Mutants of a minibinder against a Balneolaceae acyl-CoA thioesterase

The target is an acyl-CoA thioesterase from Balneolaceae.

Target sequence: MGYVYNGRYLEYFEAARTEMIRSYGLSYRNMEDEGIMLPVINAELEYKSPVFYDEEINIKVLLYEVPVARLVTYYKVVANERQKLCVEGKVVLCFMDEETRRPIRAPKFFLDSIPNFSK

Starting binder: MPERPIRLEEFTIRTKIEDVELLLLLRRFLASDDESPEAVALMVEAVAEAEAVIERLEREDSSEPKERYIAALRRGAARLRRKIRRIRAR

Co-folded model of the target and the binder:
Amino acid sequence: MGYVYNGRYLEYFEAARTEMIRSYGLSYRNMEDEGIMLPVINAELEYKSPVFYDEEINIKVLLYEVPVARLVTYYKVVANERQKLCVEGKVVLCFMDEETRRPIRAPKFFLDSIPNFSK
Amino acid sequence: MPERPIRLEEFTIRTKIEDVELLLLLRRFLASDDESPEAVALMVEAVAEAEAVIERLEREDSSEPKERYIAALRRGAARLRRKIRRIRAR
């Protein structure tokens, strides 16, 4: 039986989050060039149904609030053919100065790149 | 679970689990300091597999979430190919 090991979902979420950030015209590399890190500080998952390796899924990344010191992201994994919500997740990231390793507020260039945040 | 109904942003990619595992493998090679001949051989294989998956997916029905995955895989493969060239040029 080939189904996804539960510990893998955080990596799937990271992959999808990376692509969401890129769609805003940003990247983790661009933020690192500006001396800004975005480490994960908390993660919560709820496993509702197994997902099989040959299954097509939709990995959804959702934002509900404007970042201040933290970027709070939510996730849904939906088996495409079955139309079943299989996994829900929450990942909290912290904006951090790379050199000092201290928390900072979300930089203006990050906020300005996301629709609806700068208005 | 959020209790606020208003969603600011939603972003979706669509892929098979086995295909996302390949994207993760490429990212691990890009992040690794291991430049041994054995590691390079595995990198070459991963790039070849990524290119084959891209060709397969491009023959299938298209959708925006799937195209996002394909673009990510293509970008990862291209970056890893450049890394291989840099290692071999030394």
């Amino acid at each position: 039986m080939g189904y996804v090991y539960n510990g893998r979902y955080l990596e799937y979420f990271e992959a999808a989050r990376t692509e969401m950030i890129r769609s805003y015209g940003l990247s983790y590399r661009n933020m690192e060039d500006e001396g800004i890190m975005l480490p994960v500080i908390n993660a919560e998952l709820e496993y509702k149904s197994p997902v099989f390796y040959d299954e097509e899924i939709n990995i959804k990344v959702l934002l509900y609030e404007v970042p201040v010191a933290r970027l709070v992201t939510y996730y849904k994994v939906v088996a495409n053919e079955r139309q079943k919500l299989c996994v829900e997740g929450k990942v909290v990231l912290c904006f951090m100065d790379e050199e000092t390793r201290r928390p900072i507020r979300a930089p203006k260039f990050f906020l300005d790149s996301i629709p609806n945040f700068s208005k | 679970m959020p209790e606020r109904p208003i969603r600011l942003e939603e972003f979706t990619i669509r892929t098979k689990i086995e295909d996302v595992e390949l994207l993760l493998l490429l990212r691990r090679f890009l992040a690794s300091d291991d430049e041994s001949p054995e590691a390079v051989a595995l990198m070459v294989e991963a790039v070849a597999e990524a290119e084959a998956v891209i060709e397969r997916l491009e023959r299938e029905d298209s959708s925006e979430p799937k195209e996002r995955y394909i673009a990510a895989l293509r970008r990862g493969a291209a970056r890893l190919r450049r890394k291989i060239r840099r290692i071999r040029a030394r």

All structures and changes in binding described here are computed predictions, not measurements.

The first mutant of the starting binder is R14K+T15R+R27N. Binder R14 lies against target E56, N58 and N80, T15 pairs its backbone with target I57, and R27 forms a salt bridge with target E14. Predicted affinity is far lower. No reliable complex emerges, so the loss cannot be traced to any one mutation, and the starting binder remains the running best.

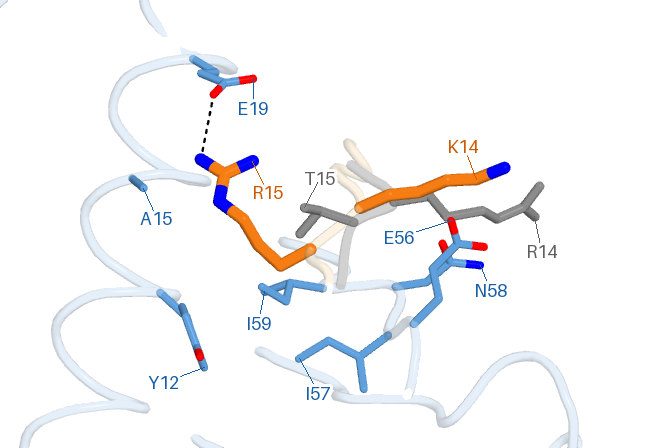
T15R and R14K near target E56, I57 and N58, with old side chains gray, new ones orange and target residues blue. The close-ups each come from a single predicted structure, whose polar contacts are dashed; the text goes by what most predictions agree on, which may be fewer bonds.

E10G+T12R+I17F alters two strand residues, E10 beside target L62 and T12 beside target N58 and K60, along with I17, which nestles among target V4, Y12, V51, Y53 and I57. The mutant is predicted to bind much more weakly, and its placement is uncertain. Glycine may loosen the strand, arginine may repel target K60, or phenylalanine may crowd the site around position 17.

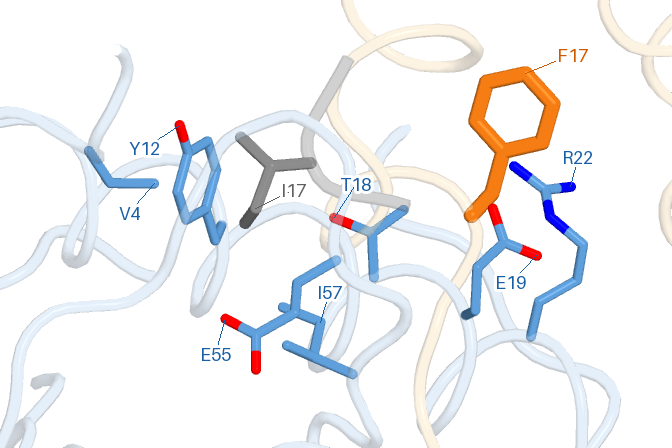
I17F, overlaid on the earlier pose, with target V4, Y12 and I57.

In P2I+E21F+A72S+R75N, binder P2 only grazes target Y64 and A72 rests on target E19. Binder E21 forms a salt bridge with target R8 and a hydrogen bond with target Y12, while R75 pairs with target E19. This mutant comes out far behind in the prediction, without a dependable pose. Neither replacement can keep its salt bridge, which may contribute.

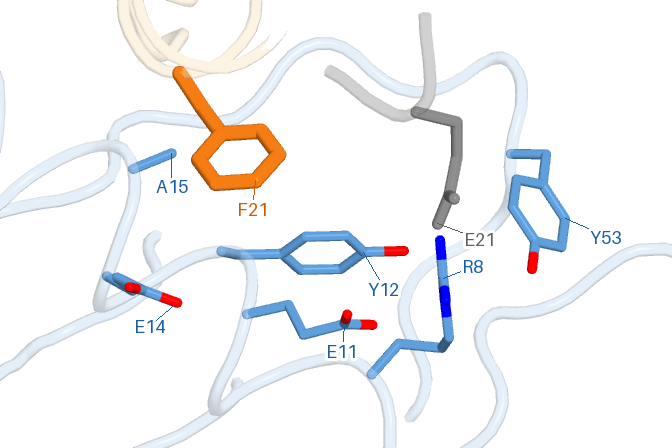
E21F, overlaid on the earlier pose, with target R8, Y12 and Y53.

R14Q changes only the strand arginine that hydrogen-bonds to target N58 and touches target E56 and N80. Predicted affinity increases, and the mutant becomes the running best. Glutamine still lies against target E56 and N58, but now hydrogen-bonds to E56. A positive charge is evidently unnecessary beside this glutamate, and a neutral amide of this length probably fits the polar surface better.

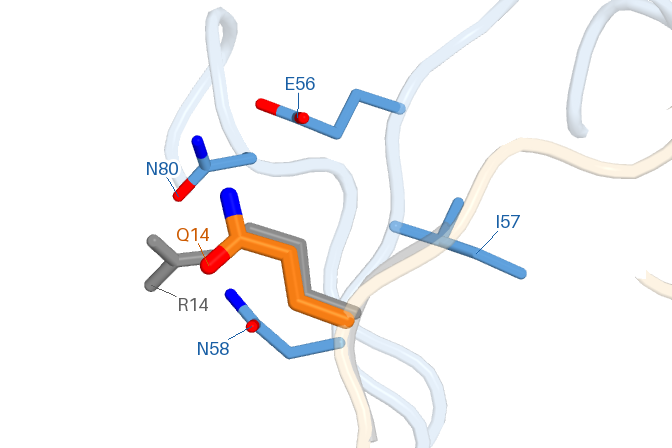
R14Q with target E56, I57, N58 and N80.

I17V+E18R+E21A+L24F reworks the binder's first helix. I17 sits in its largely nonpolar site, E18 makes a backbone hydrogen bond to target Y53, E21 engages target R8 and Y12, and L24 touches target E11 and Y12. Predicted binding is weaker. Binder R18 gains a salt bridge with target D54 and V17 a backbone bond to target E55, but A21 makes no lasting contact and F24 trades target Y12 for E14 and A15. The lost interactions with target R8 and Y12 plausibly outweigh the gains.

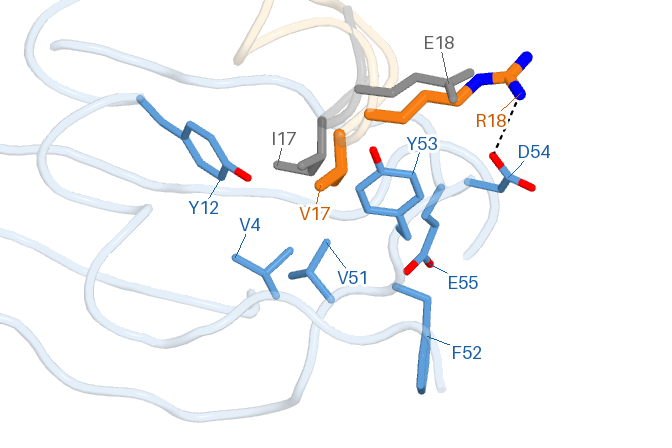
I17V and E18R with target V4, Y12, Y53, D54 and E55.

F11A removes the ring from a strand residue that covers target E19, M20 and S23 and pairs its backbone with target V61. Predicted affinity decreases sharply, and the binder has no trustworthy placement. A methyl group is probably too small to cover the nonpolar surface around target M20, and alanine also favors a strand less.

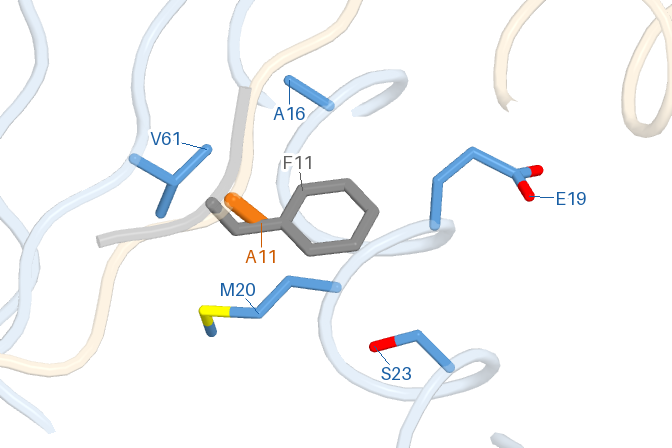
F11A with target E19, M20, S23 and V61.

Q14R+T15V+K16L changes three consecutive residues: Q14, hydrogen-bonded to target E56; T15, paired with target I57; and K16, lying against target E55 and E56. The mutant falls far behind in the prediction. Arginine recovers its old contacts, V15 keeps the backbone bond, and L16 touches only target E56. Undoing R14Q probably accounts for part of the loss, but the modest changes in contact do not explain its size.

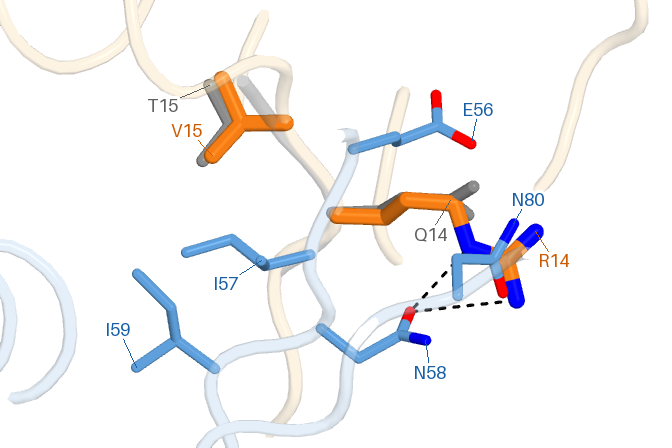
Q14R and T15V with target E56, I57, N58 and N80.

Q14N+L24V+R75Y shortens the glutamine at target E56 and the leucine at target E11 and Y12, and replaces the arginine paired with target E19. Predicted binding is much weaker. No credible pose results, leaving it unclear whether the shorter reach or the new aromatic ring matters more.

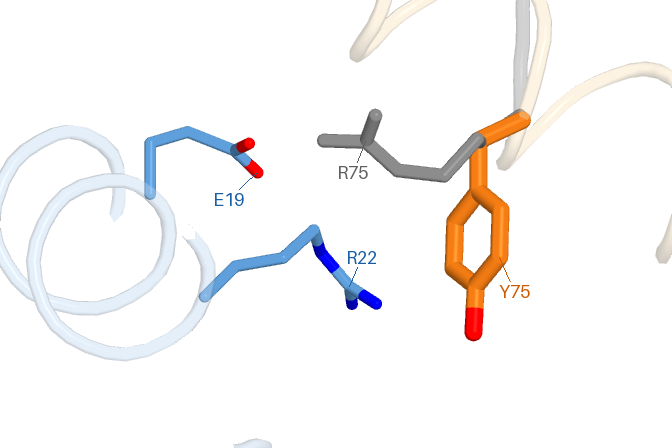
R75Y, overlaid on the earlier pose, with target E19 and R22.

R7M+Q14N+I17Y combines a loop arginine that skims the target near L63 and Y64 with the glutamine at target E56 and the isoleucine among target V4, Y12, V51, Y53 and I57. Predicted affinity is far lower. Binder M7 settles against target L62 and Y64, and N14 hydrogen-bonds to target N58 and the backbone of I57. However, Y17 loses target V51 and I57, and binder E21 no longer rests against target Y12. The ring may be too bulky here, which would also fit the mutant containing I17F.

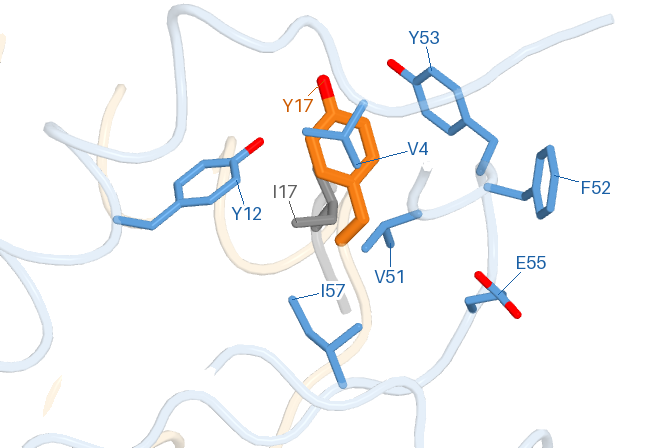
I17Y with target V4, Y12, V51, Y53 and I57.

In E9D+K16N+R75E, binder E9 pairs its backbone with target L63 and touches target P115, K16 lies by target E55 and E56, and R75 bridges to target E19 while sitting close to the positive target R22. The mutant is predicted to bind more tightly and becomes the running best. D9 keeps the backbone pairing and adds a hydrogen bond to target Y24, whereas N16 and E75 make little contact. The new bond and relief of repulsion from target R22 are both plausible causes. The salt bridge to target E19 is dispensable in this combination.

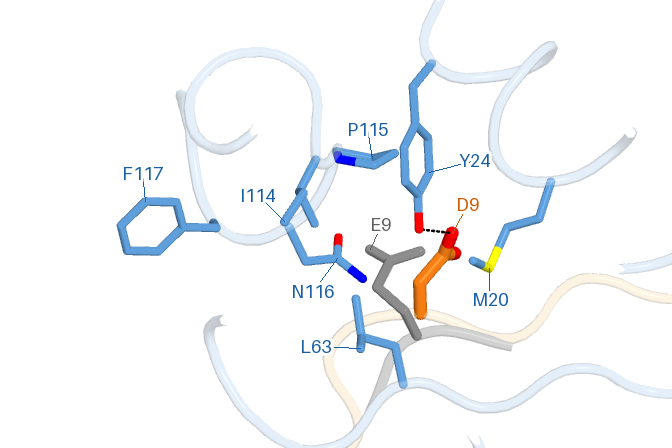
E9D with target Y24, L63 and P115.

F11D puts a carboxylate in place of the ring that covers target E19, M20 and S23. Predicted affinity drops steeply, with no convincing pose. Aspartate would bring negative charge close to target E19 and pay to shed water against target M20, so it probably suits this site poorly on both grounds.

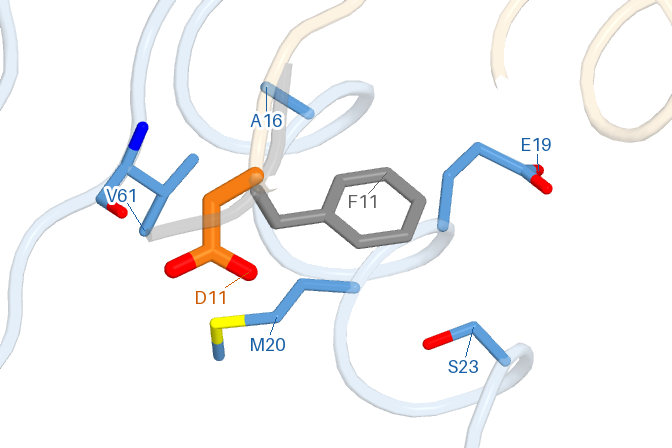
F11D with target A16, E19, M20 and S23.

F11V+E21D+R27M+Y69F changes the same ring and shortens the glutamate bound to target R8 and Y12. It also replaces binder R27, now paired with target E19 but close to target R22, and Y69, which makes no lasting target contact. The mutant comes out ahead in the prediction and is the new running best. V11 lies against target M20 and V61, and neighboring binder I13 gains contact with target A15 and E19. D21 retains both polar interactions, M27 rests on target E14 and A15, and F69 stays off the interface. Unlike alanine or aspartate, valine offers a branched nonpolar group well suited to a strand, and methionine at 27 avoids repelling target R22. Either could help, though no mutation is tested alone.

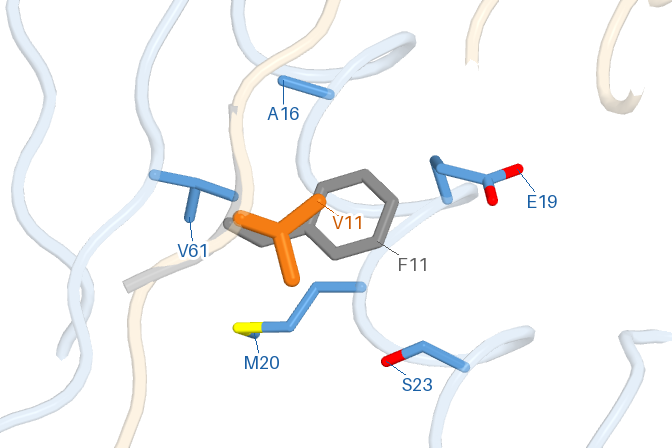
F11V with target A16, E19, M20 and V61.

M1K+Q14L+T15V alters the terminal methionine on target Y74, the glutamine against target E56 and N58, and the threonine paired with target I57. Predicted binding is far weaker. K1 hardly reaches target Y74, L14 exchanges target N58 for N80, and V15 keeps its backbone bond. Farther away, binder D21 loses its hydrogen bond to target Y12. Leucine may be a poor match for polar neighbors, although T15V also occurs in both this mutant and Q14R+T15V+K16L.

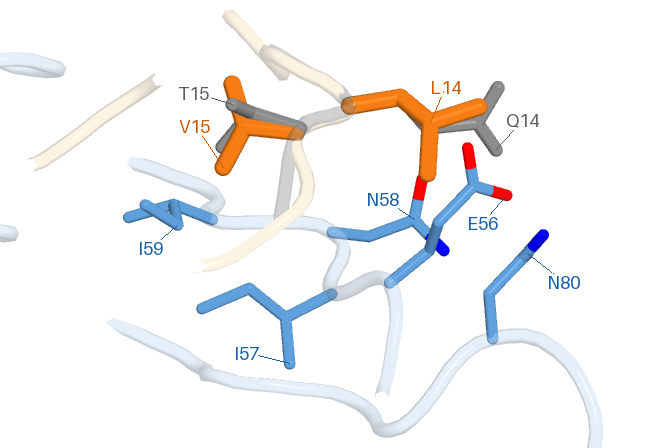
Q14L and T15V with target E56, I57, N58 and N80.

E18T+P65L+A72H changes residues at the margins: binder E18 now has no lasting target contact, P65 brushes target N58, and A72 brushes target E19 and R22. Predicted affinity decreases greatly, and no pose is reliable. The old contacts do not explain this, though larger side chains could crowd the interface or disturb the binder's helices.

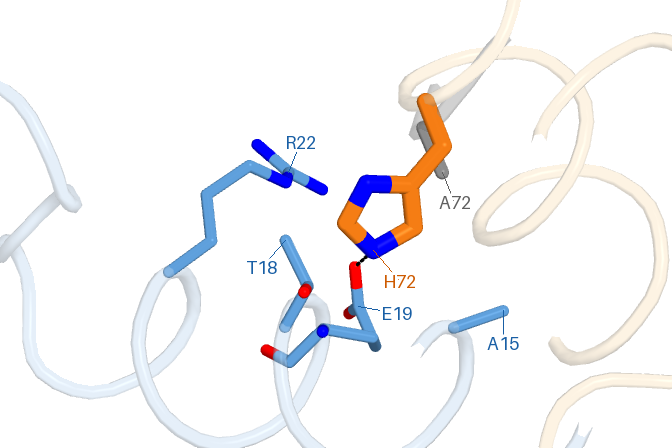
A72H with target A15, T18, E19 and R22.

D9E+Q14N+P65H+A71V lengthens the aspartate bonded to target Y24, shortens the glutamine at target E56 and N58, and changes two helix residues that skim target N58 and R22. The mutant is predicted to bind far more weakly. Binder E9 now pairs with target V61 instead of L63 and has no bond to target Y24, N14 is nearly out of contact, and H65 and V71 hold nothing. The strand appears to have slipped out of register, though which mutation moves it is unknown.

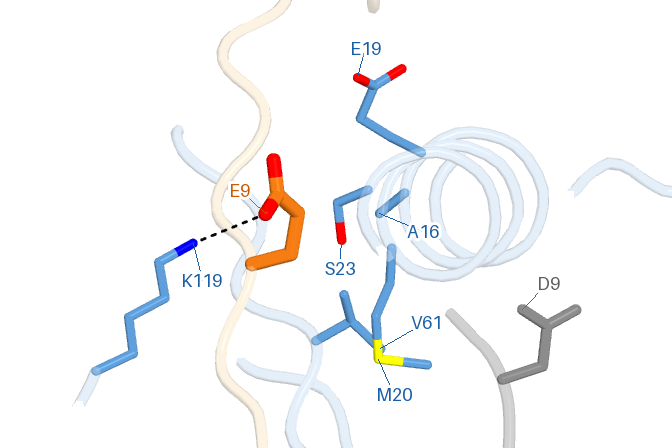
D9E, with the old binder overlaid on the new pose, near target M20, S23 and V61.

I6F+D9Y+E10W+Q14K introduces aromatic rings at binder I6, which grazes target Y64; D9, bonded to target Y24; and E10, beside target L62. It also puts lysine where glutamine meets target E56 and N58. Predicted affinity is much lower, and the binder's position is unresolved. So much added bulk may obstruct the close approach that strand pairing requires.

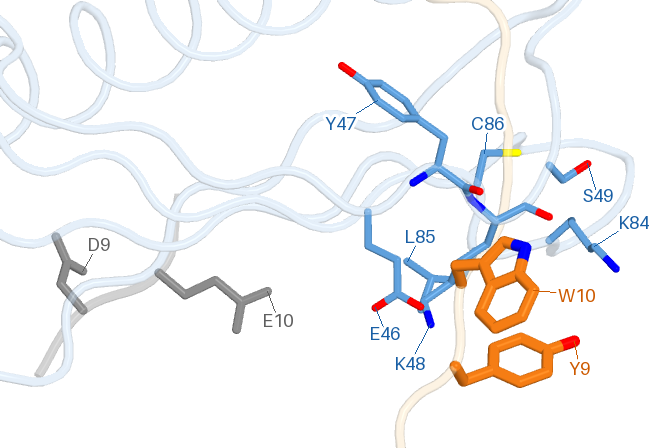
D9Y and E10W, overlaid on the earlier pose, with target E46, Y47, K48 and K84.

In P5V+E10D+Q14N+P65H, the binder's prolines lightly touch target Y64 and N58 respectively, E10 rests on target L62, and Q14 on target E56 and N58. The prediction puts this mutant far behind, with no secure pose. Every mutant carrying Q14N fares poorly, which suggests that asparagine is too short, but it never appears alone.

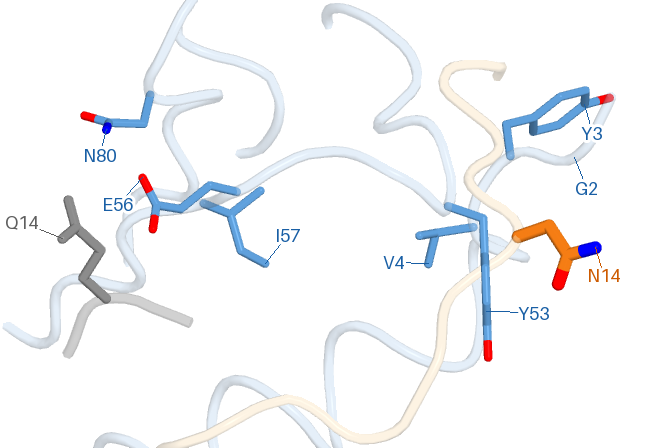
Q14N, overlaid on the earlier pose, with target Y53, E56, I57 and N80.

I6V trims a loop residue that only just reaches target Y64. Predicted affinity is essentially unchanged, and the running best stays as it is. Valine makes the same glancing contact, so the missing carbon probably contributes little.

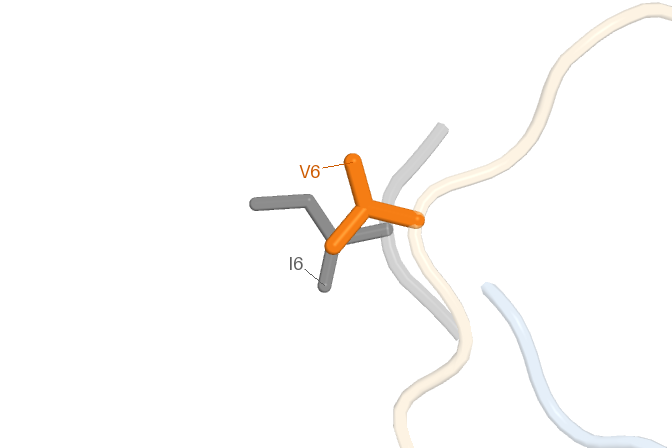
I6V, with no target residue near enough to be drawn.

The best design overall carries E9D+F11V+R14Q+K16N+E21D+R27M+Y69F+R75E. It is predicted to bind far more tightly than the starting binder, and its interface is modelled with confidence.

Final binder: MPERPIRLDEVTIQTNIEDVDLLLLLMRFLASDDESPEAVALMVEAVAEAEAVIERLEREDSSEPKERFIAALREGAARLRRKIRRIRAR

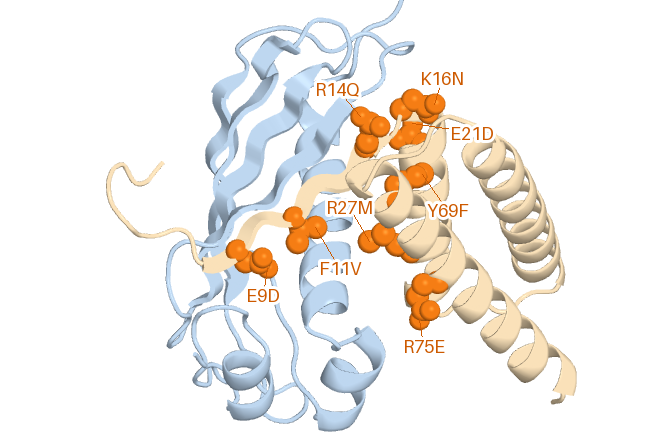
The final complex, with the target pale blue, the binder pale orange and side chains that differ from the start as orange spheres.

The predictions favor a binder strand, residues 8 to 15, that pairs in register with target I57, I59, V61 and L63. Along it they favor aspartate at 9 to reach target Y24, valine at 11 against target M20, isoleucine at 13 against target A16 and I59, and glutamine at 14 beside target E56 and N58. Only the gain from glutamine is isolated by a single mutation. Alanine and aspartate at 11 are each strongly disfavored on their own.

On the binder's first helix, the favored design has aliphatic side chains at 17, 20 and 24 around target Y12, a carboxylate at 21 for target R8 and Y12, methionine at 27 over target E14 and A15, and arginine at 28 for target E11 and E14. With less certainty, because the mutations come in groups, the predictions argue against aromatic rings at 17, loss of the acid at 21, bulky additions at 9 and 10, and arginines at 27 and 75 close to target R22.